Target, a DUF6879 domain-containing protein from Actinomycetes: MLLLEGEAFDNLLRTCRREAFHLEVKDSYSTPNETEPFANFLDDGPPDDYSWLRDWLDLVKETTTRGVSVRRARVVTVPHTDYTRWLLDVSFQNAAAGEEIRYLSRHLVDAEKLTVDDWWLFDQESVAFTVFEPSGAWRGGAFTTDPRIVDYCVQVWNRVWDSAVPHADYATLGIR

Starting binder, a 72-residue minibinder: MKKEKASKEEIEKLYEMAKKTSPEEAEEFFELIKKAHKEKGLSKEDALDIIYLFRLKHGGFNIEEILEKLKE

A model of the two together, with the target as the first chain:
């Protein structure tokens, strides 16, 4: 397993050929560029222009325009945290850039059938696990092509994705 | 100090142990892999992959903790 930081991680999206699938299993993150927009959401502040997300959305749009399927599955606790409520609003931006996004309520899946970490699965051939610094800031991806690890993540992905609800539909369910 | 790389058979045994090791045995298992890395020619990449396979199923050491402990 090799730690990939900065441009090395972004290049995984730029070079994958068919599929880039992201599993998120946490109810909150301490991503620095999200701190101010999230605080504004909590305080009913000014409308978000999503400038903090633009670099990511541009990368996703480049990737999906290349014909790569970009998917995001979010496993969330019910009742929703404030962070999950915010992400339900933000996810429309990701979808507009070409991400397919689904949500799964945590009680609908056995904990033993998930992973403890978030990750990206590329072309069903490699996995990059999300690595955070002690501060909570994203550091990079722990990258592996080990077929035992990759196959485990493929099984988890298929289970979660097949049970998860498309974001637009999930947002209409009235779950609190 | 280990002079030669771990064999494919030795590495496969460690992967099988990762699948069978219980959460209560996690510290003992980590020390076994750390010793194999330092003394028996297990690569750092293989040591990380083996420990991470255990973590995927049971939780435990995060990647930062694993990296720090392997330096010791």
């Amino acid at each position: 397993m090799l730690l990939l930081e900065g441009e090395a991680f972004d290049n995984l999206l730029r070079t994958c050929r068919r599929e880039a699938f992201h599993l998120e299993v946490k109810d909150s993150y301490s991503t620095p560029n999200e701190t101010e927009p999230f605080a504004n959401f909590l305080d009913d502040g000014p409308p978000d222009d999503y400038s903090w997300l633009r670099d990511w959305l541009d990368l996703v749009k480049e990737t999906t325009t290349r014909g790569v399927s970009v998917r995001r599955a979010r496993v969330v606790t019910v009742p929703h945290t404030d962070y999950t409520r915010w992400l339900l609003d933000v996810s429309f931006q990701n979808a507009a850039a070409g991400e397919e996004i689904r949500y799964l309520s945590r009680h609908l899946v056995d904990a033993e059938k998930l992973t403890v970490d978030d990750w990206w699965l590329f072309d069903q051939e490699s996995v990059a696990f999300t690595v955070f610094e002690p501060s909570g800031a994203w550091r990079g991806g722990a990258f592996t092509t080990d077929p035992r690890i990759v196959d485990y993540c493929v099984q988890v992905w298929n289970r979660v994705w097949d049970s998860a609800v498309p974001h637009a539909d999930y947002a209409t369910l009235g779950i609190r | 100090m280990k002079k030669e790389k771990a064999s494919k058979e030795e590495i496969e045994k460690l992967y099988e142990m990762a699948k069978k090791t219980s959460p209560e045995e996690a510290e003992e298992f980590f020390e076994l892999i750390k010793k194999a890395h330092k003394e028996k020619g297990l690569s750092k990449e293989d040591a990380l992959d083996i420990i991470y396979l255990f973590r995927l199923k049971h939780g435990g050491f995060n990647i930062e903790e694993i990296l720090e402990k392997l330096k010791e």

The site on the target combined a helical face (Arg148, Ile149, Tyr152), strand residues (Phe129, Val131, Thr144) and loop residues (Met1, Thr115 to Asp117, Asp146). The binder's helix 1 lay against the target's Asp146 and Arg148, helix 3 spanned the middle of the site, and helix 4 reached the target's Val131 and Arg139.

All structures and outcomes here are predictions, and none was tested by experiment. Each mutant carried one binder mutation and was compared with the incumbent, the best design up to that point.

## Mutant 1: position 62

The mutation p.Asn62Ser was predicted to destabilize the complex. The binder's Asn62 sat in a loop with no persistent contact to the target, yet with serine there the binder could not be placed reliably. The contacts do not explain this, although asparagine may have helped shape the loop.

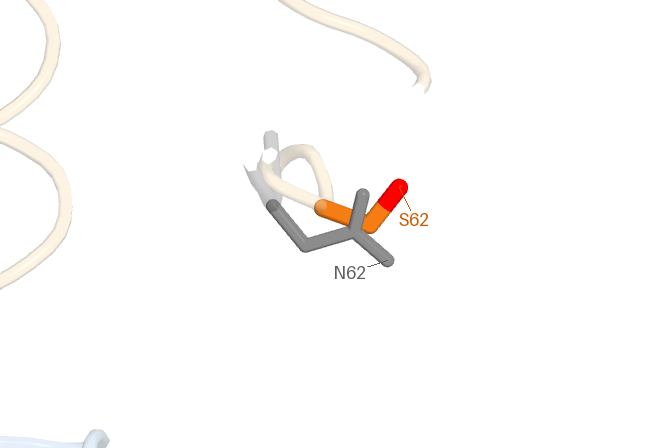
The site of p.Asn62Ser, with the old side chain in gray and the new one in orange; target residues, blue in these close-ups, are too distant to appear here. The close-ups each come from a single predicted structure, whose polar contacts are dashed; the text goes by what most predictions agree on, which may be fewer bonds.

## Mutant 2: position 15

With p.Tyr15His, the modelled interaction was essentially unchanged. Tyr15, on the binder's helix 1, had hydrogen-bonded to the target's Asp146 and rested against both Asp146 and Arg148. Histidine kept the hydrogen bond and the Arg148 contact, while the binder's Asp49 picked up packing against Asp146. The smaller ring seemed an adequate substitute, and the starting design remained the incumbent.

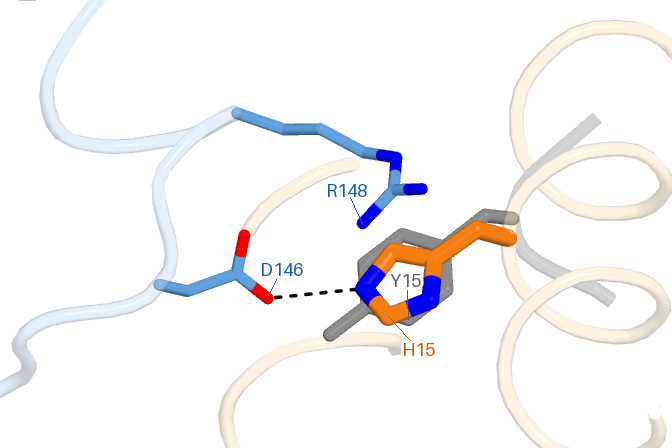
The p.Tyr15His mutation beside target Asp146 and Arg148.

## Mutant 3: position 15

The mutation p.Tyr15Phe was predicted to stabilize the complex. Removing the hydroxyl ended the hydrogen bond to the target's Asp146, but the ring still lay against Asp146 and Arg148. The gain came even though the binder's Asp46 now approached the similarly charged Asp146. Ring packing probably mattered more than the hydrogen bond, since a polar group must give up water to form one. This mutant became the incumbent.

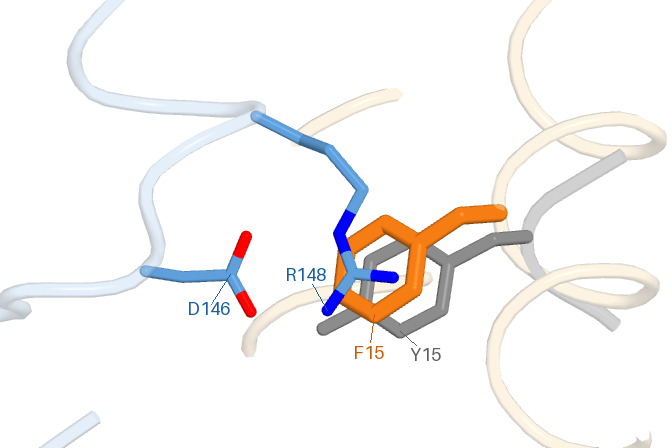
The p.Tyr15Phe mutation with target Asp146 and Arg148.

## Mutant 4: position 64

The mutation p.Glu64Tyr was expected neither to help nor to hurt. Glu64, on the binder's helix 4, had formed a salt bridge with the target's Arg139. Tyrosine hydrogen-bonded to that arginine instead and spread its packing to the target's Leu3 and Val131, while the binder's Arg55 lost its contact with target Val116. These exchanges apparently balanced out, and Glu64 stayed.

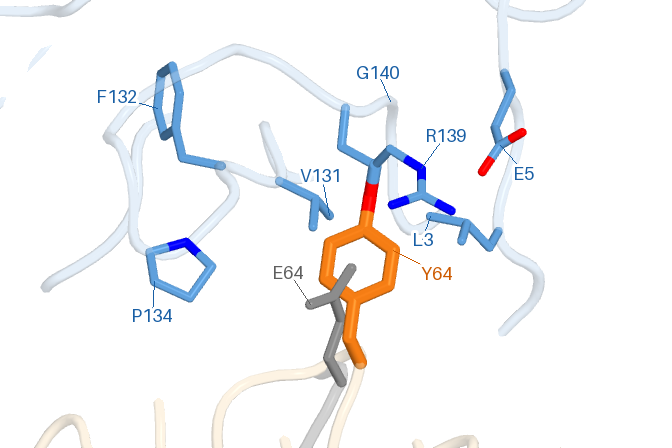
The p.Glu64Tyr mutation among target residues including Leu3, Val131 and Arg139.

## Mutant 5: position 12

The modelled interaction held about steady with p.Glu12Ala. On helix 1, the binder's Glu12 had paired with the target's Arg148, which alanine only grazed. The salt bridge therefore seemed dispensable, as ion pairs competing with water often are. With no gain, the incumbent stood.

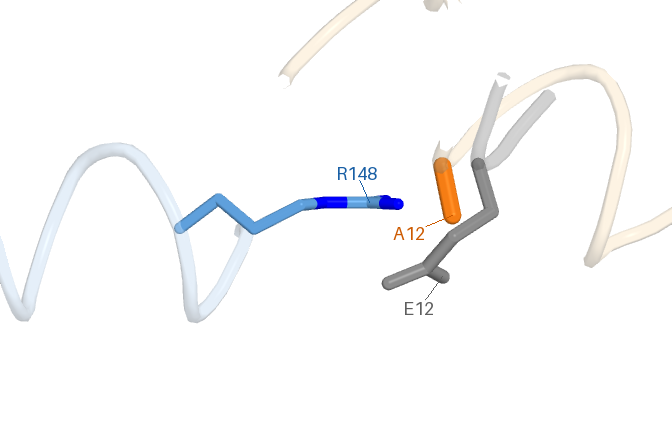
The p.Glu12Ala mutation near target Arg148.

## Mutant 6: position 11

The mutation p.Ile11Phe was expected to hurt. The binder's Ile11, also on helix 1, had only brushed the target's Arg148, and phenylalanine made no more than glancing contact with Arg148 and Asp146. Meanwhile the binder's Phe15 stopped packing against Asp146, and its Tyr52 lost a hydrogen bond to target Asp117. The extra bulk may have disturbed the fit while adding little of its own.

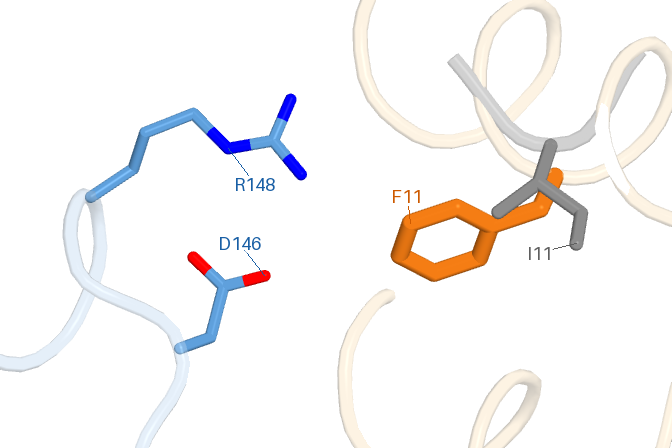
The p.Ile11Phe mutation near target Asp146 and Arg148, with the old binder superimposed on the new pose.

## Mutant 7: position 59

With p.Gly59Lys, the modelled interaction got weaker. Gly59, in a binder loop, had been just within reach of the target's Val116. Lysine merely skimmed target Ala111, and the binder's Glu64 no longer packed against target Arg139. Glycine allows backbone angles that other residues resist, so the loop may have depended on it.

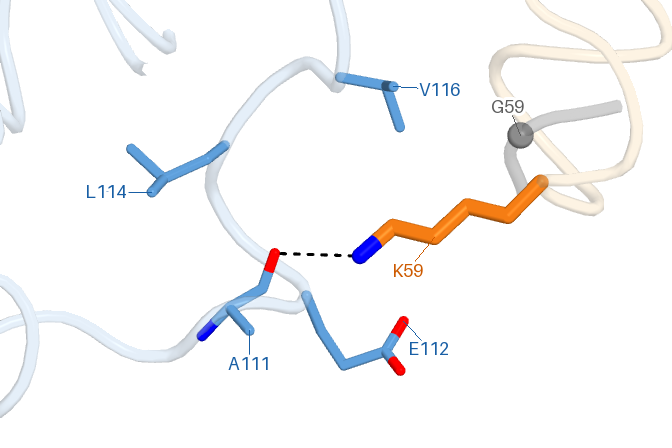
The p.Gly59Lys mutation with target Ala111, Glu112, Leu114 and Val116.

## Mutant 8: position 12

The mutation p.Glu12Leu was predicted to destabilize the complex severely. It replaced the binder's salt-bridge partner for target Arg148 with a branched hydrocarbon, and no dependable binding arrangement emerged. Losing the charge was unlikely to be the whole cause, because alanine had been tolerated. A larger nonpolar group may have suited this spot poorly, though there were no contacts to confirm it.

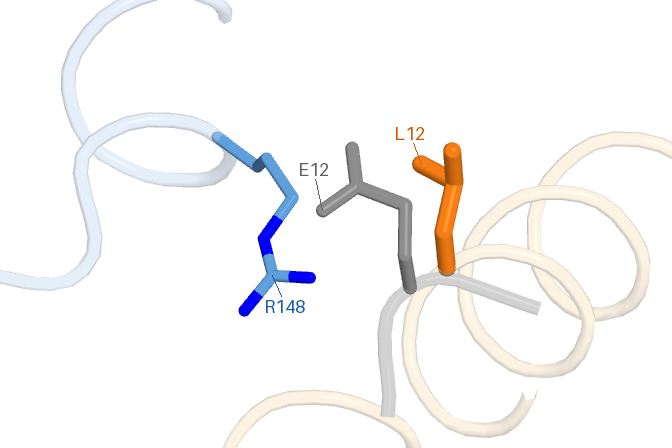
The p.Glu12Leu mutation alongside target Arg148.

## Mutant 9: position 12

The modelled interaction got weaker with p.Glu12Tyr. Tyrosine gave up the salt bridge and made only marginal contact with the target's Arg148. Farther away, the binder's Leu53 and Glu64 lost their packing against target Tyr152 and Arg139, respectively. Taken together, the substitutions suggested that position 12 could do without its charge but did not readily accept hydrophobic bulk.

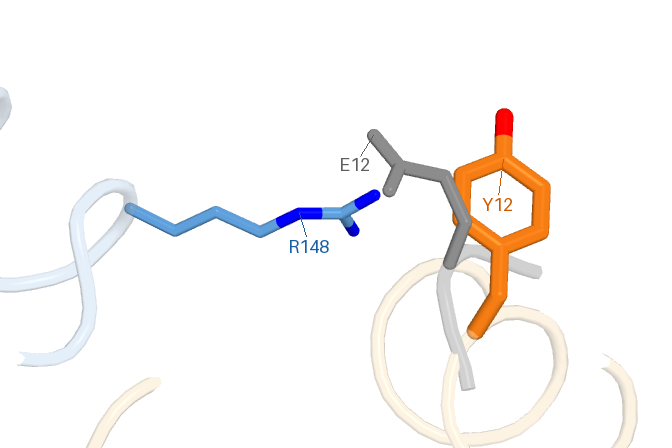
The p.Glu12Tyr mutation next to target Arg148.

## Mutant 10: position 49

The mutation p.Asp49Phe was expected to hurt badly. Asp49, on the binder's helix 3, had hydrogen-bonded to the target's Thr144 and the backbone of Met1, and packed against Met1 and Ile149, despite lying near the negative Asp146. With phenylalanine, the binder found no credible placement. The ring could make neither hydrogen bond and was probably too large for the space.

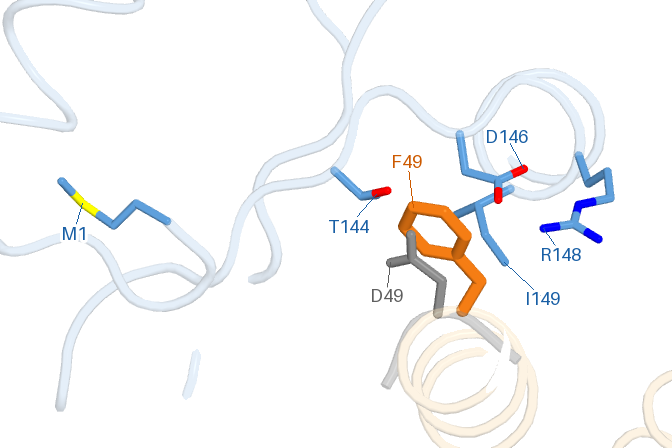
The p.Asp49Phe mutation amid target Met1, Thr144, Asp146, Arg148 and Ile149.

## Mutant 11: position 49

The mutation p.Asp49Ile was predicted to destabilize the complex. Isoleucine packed against the target's Asp146 and Ile149 and removed the charge repulsion, but forfeited both of aspartate's hydrogen bonds. The backbone hydrogen bond from binder Glu45 to target Met1 also disappeared, as did packing between binder Phe15 and Asp146. Both nonpolar replacements thus suggested that anchoring to Met1 and Thr144 was worth the nearby like charge.

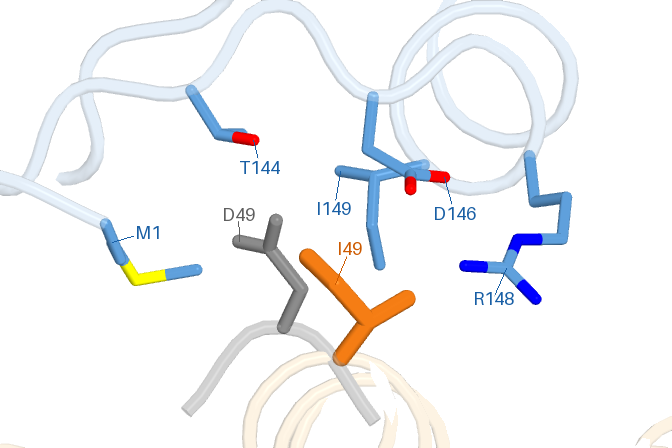
The p.Asp49Ile mutation surrounded by target Met1, Thr144, Asp146, Arg148 and Ile149.

## Mutant 12: position 15

With p.Phe15Gln, the modelled interaction got weaker. Glutamine hydrogen-bonded to the target's Arg148 and lay against it, but lost the ring's packing on Asp146. The binder's Glu12 lost its salt bridge to Arg148, and its Leu53 moved from target Tyr152 to Arg148. Since tyrosine, histidine and phenylalanine had all served here, a flat ring appeared more useful than a flexible polar chain.

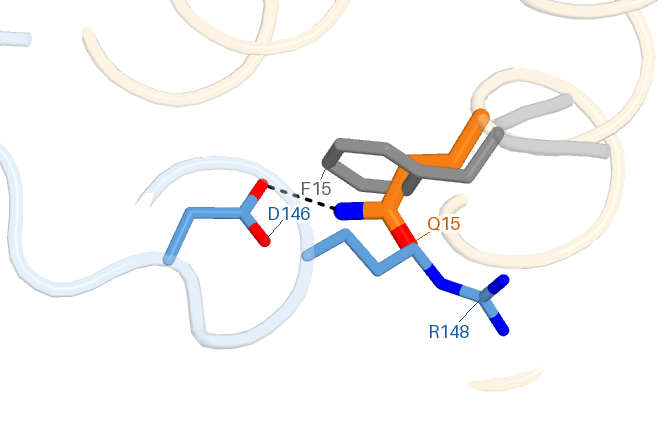
The p.Phe15Gln mutation facing target Asp146 and Arg148.

## Mutant 13: position 63

The mutation p.Ile63Leu was predicted to leave the stability of the complex about the same. Ile63, on the binder's helix 4, had rested on the target's Val131, and leucine kept that contact while also reaching target Leu3. Either shape seemed to suit this nonpolar patch, and isoleucine was retained.

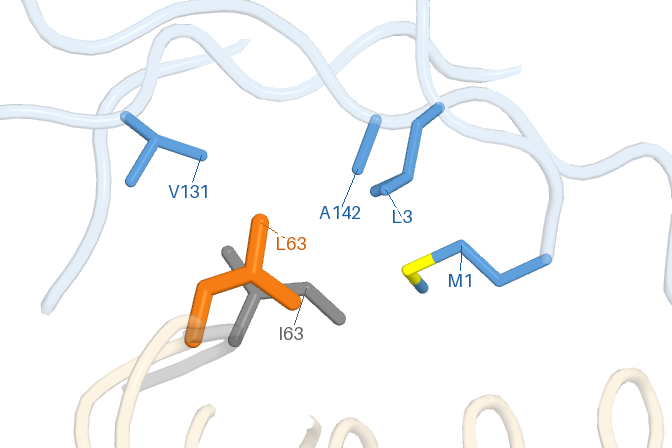
The p.Ile63Leu mutation with target Met1, Leu3, Val131 and Ala142.

## Mutant 14: position 64

The mutation p.Glu64Asp was expected to make little difference. The shorter acid preserved both the salt bridge and the packing with the target's Arg139, although the binder's Glu45 lost its backbone hydrogen bond to target Met1. Having accepted tyrosine as well, position 64 looked permissive. The incumbent was unchanged.

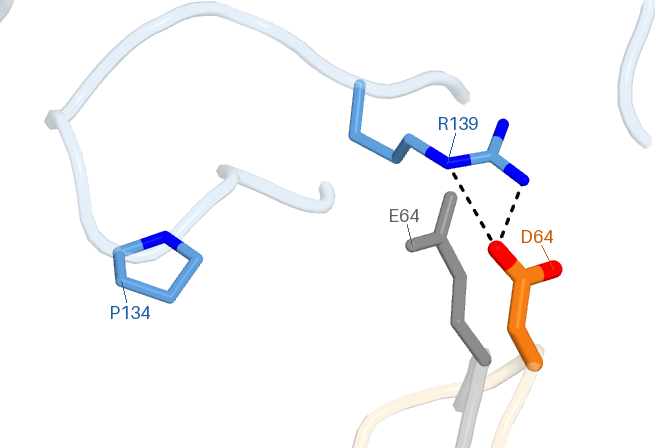
The p.Glu64Asp mutation near target Pro134 and Arg139.

## Mutant 15: position 56

The modelled interaction got weaker with p.Leu56Phe. Leu56, on the binder's helix 3, had nestled among the target's Thr115, Phe129 and Tyr152. Of these, phenylalanine kept only Phe129, though its backbone gained a hydrogen bond to that of target Val116. The rigid ring probably fitted this space less well than leucine's branched chain.

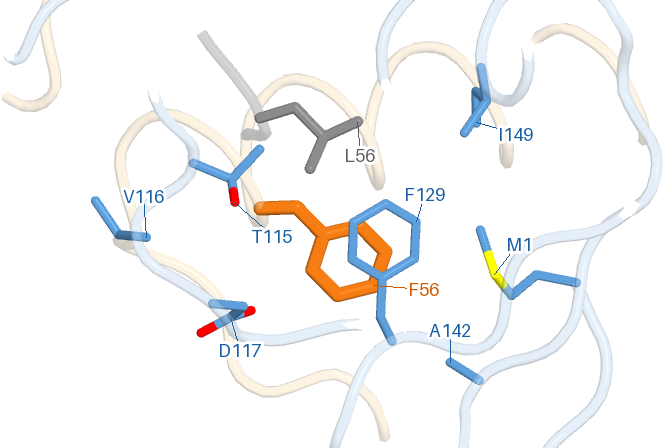
The p.Leu56Phe mutation among target residues including Thr115, Val116 and Phe129.

## Mutant 16: position 55

The mutation p.Arg55Ala was predicted to stabilize the complex greatly. Arg55, on the binder's helix 3, had packed against the target's Val116 and formed a salt bridge with Asp117, whereas alanine made no lasting contact. The binder shifted on the target. Its Lys19 and Leu53 gained packing against target Arg148, and its Leu56 traded target Phe129 for Ile149. Leu53 left target Tyr152, and binder Asp46 withdrew from the like charge of target Asp146.

The long arginine may have held the binder in a less favorable position despite its own attractive contacts. This mutant became the incumbent.

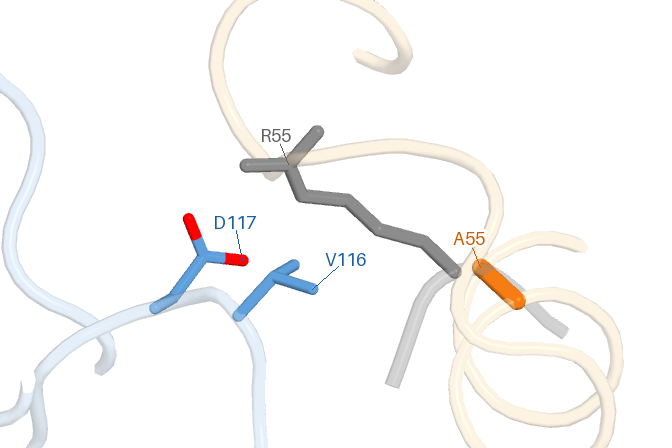
The p.Arg55Ala mutation opposite target Val116 and Asp117.

## What the predictions favored

The best design was p.Tyr15Phe + p.Arg55Ala. Its interface was confidently modelled, and its predicted interaction was much stronger than that of the starting design.

Final binder: MKKEKASKEEIEKLFEMAKKTSPEEAEEFFELIKKAHKEKGLSKEDALDIIYLFALKHGGFNIEEILEKLKE

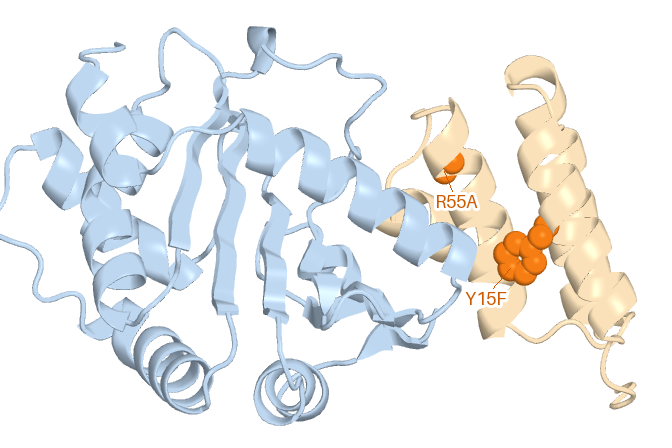
The whole final complex, with the target in pale blue, the binder in pale orange and the side chains of p.Tyr15Phe + p.Arg55Ala as orange spheres.

Binder helix 3 carried the center of the interface. The predictions favored aspartate at position 49, hydrogen-bonded to the target's Met1 backbone and Thr144, and leucine at 56, which ended up against target Ile149 and Tyr152. At 55 they favored small alanine over arginine, even at the cost of a salt bridge. The binder's Glu45, Leu48 and Tyr52 gathered around target Met1, Tyr52 also hydrogen-bonded to target Asp117, and Leu53 covered target Arg148 and Ile149, but these four positions were never varied.

On helix 1, the predictions favored a ring at position 15, preferably phenylalanine, against the target's Asp146 and Arg148. On helix 4, position 63 took either isoleucine or leucine against target Val131, and 64 took either acid or tyrosine. Those alternatives were assessed before the binder shifted, and in the final complex its Glu64 had left target Arg139 for Val131 and the backbone of Phe132.

The changes to avoid, according to the predictions, were bulky hydrophobic residues at binder position 12, phenylalanine at 11 or 56, glutamine at 15, nonpolar replacements for Asp49, and the loop mutations p.Gly59Lys and p.Asn62Ser. Overall, the modelled target favored close packing around a hydrogen-bonded anchor more than it rewarded peripheral salt bridges.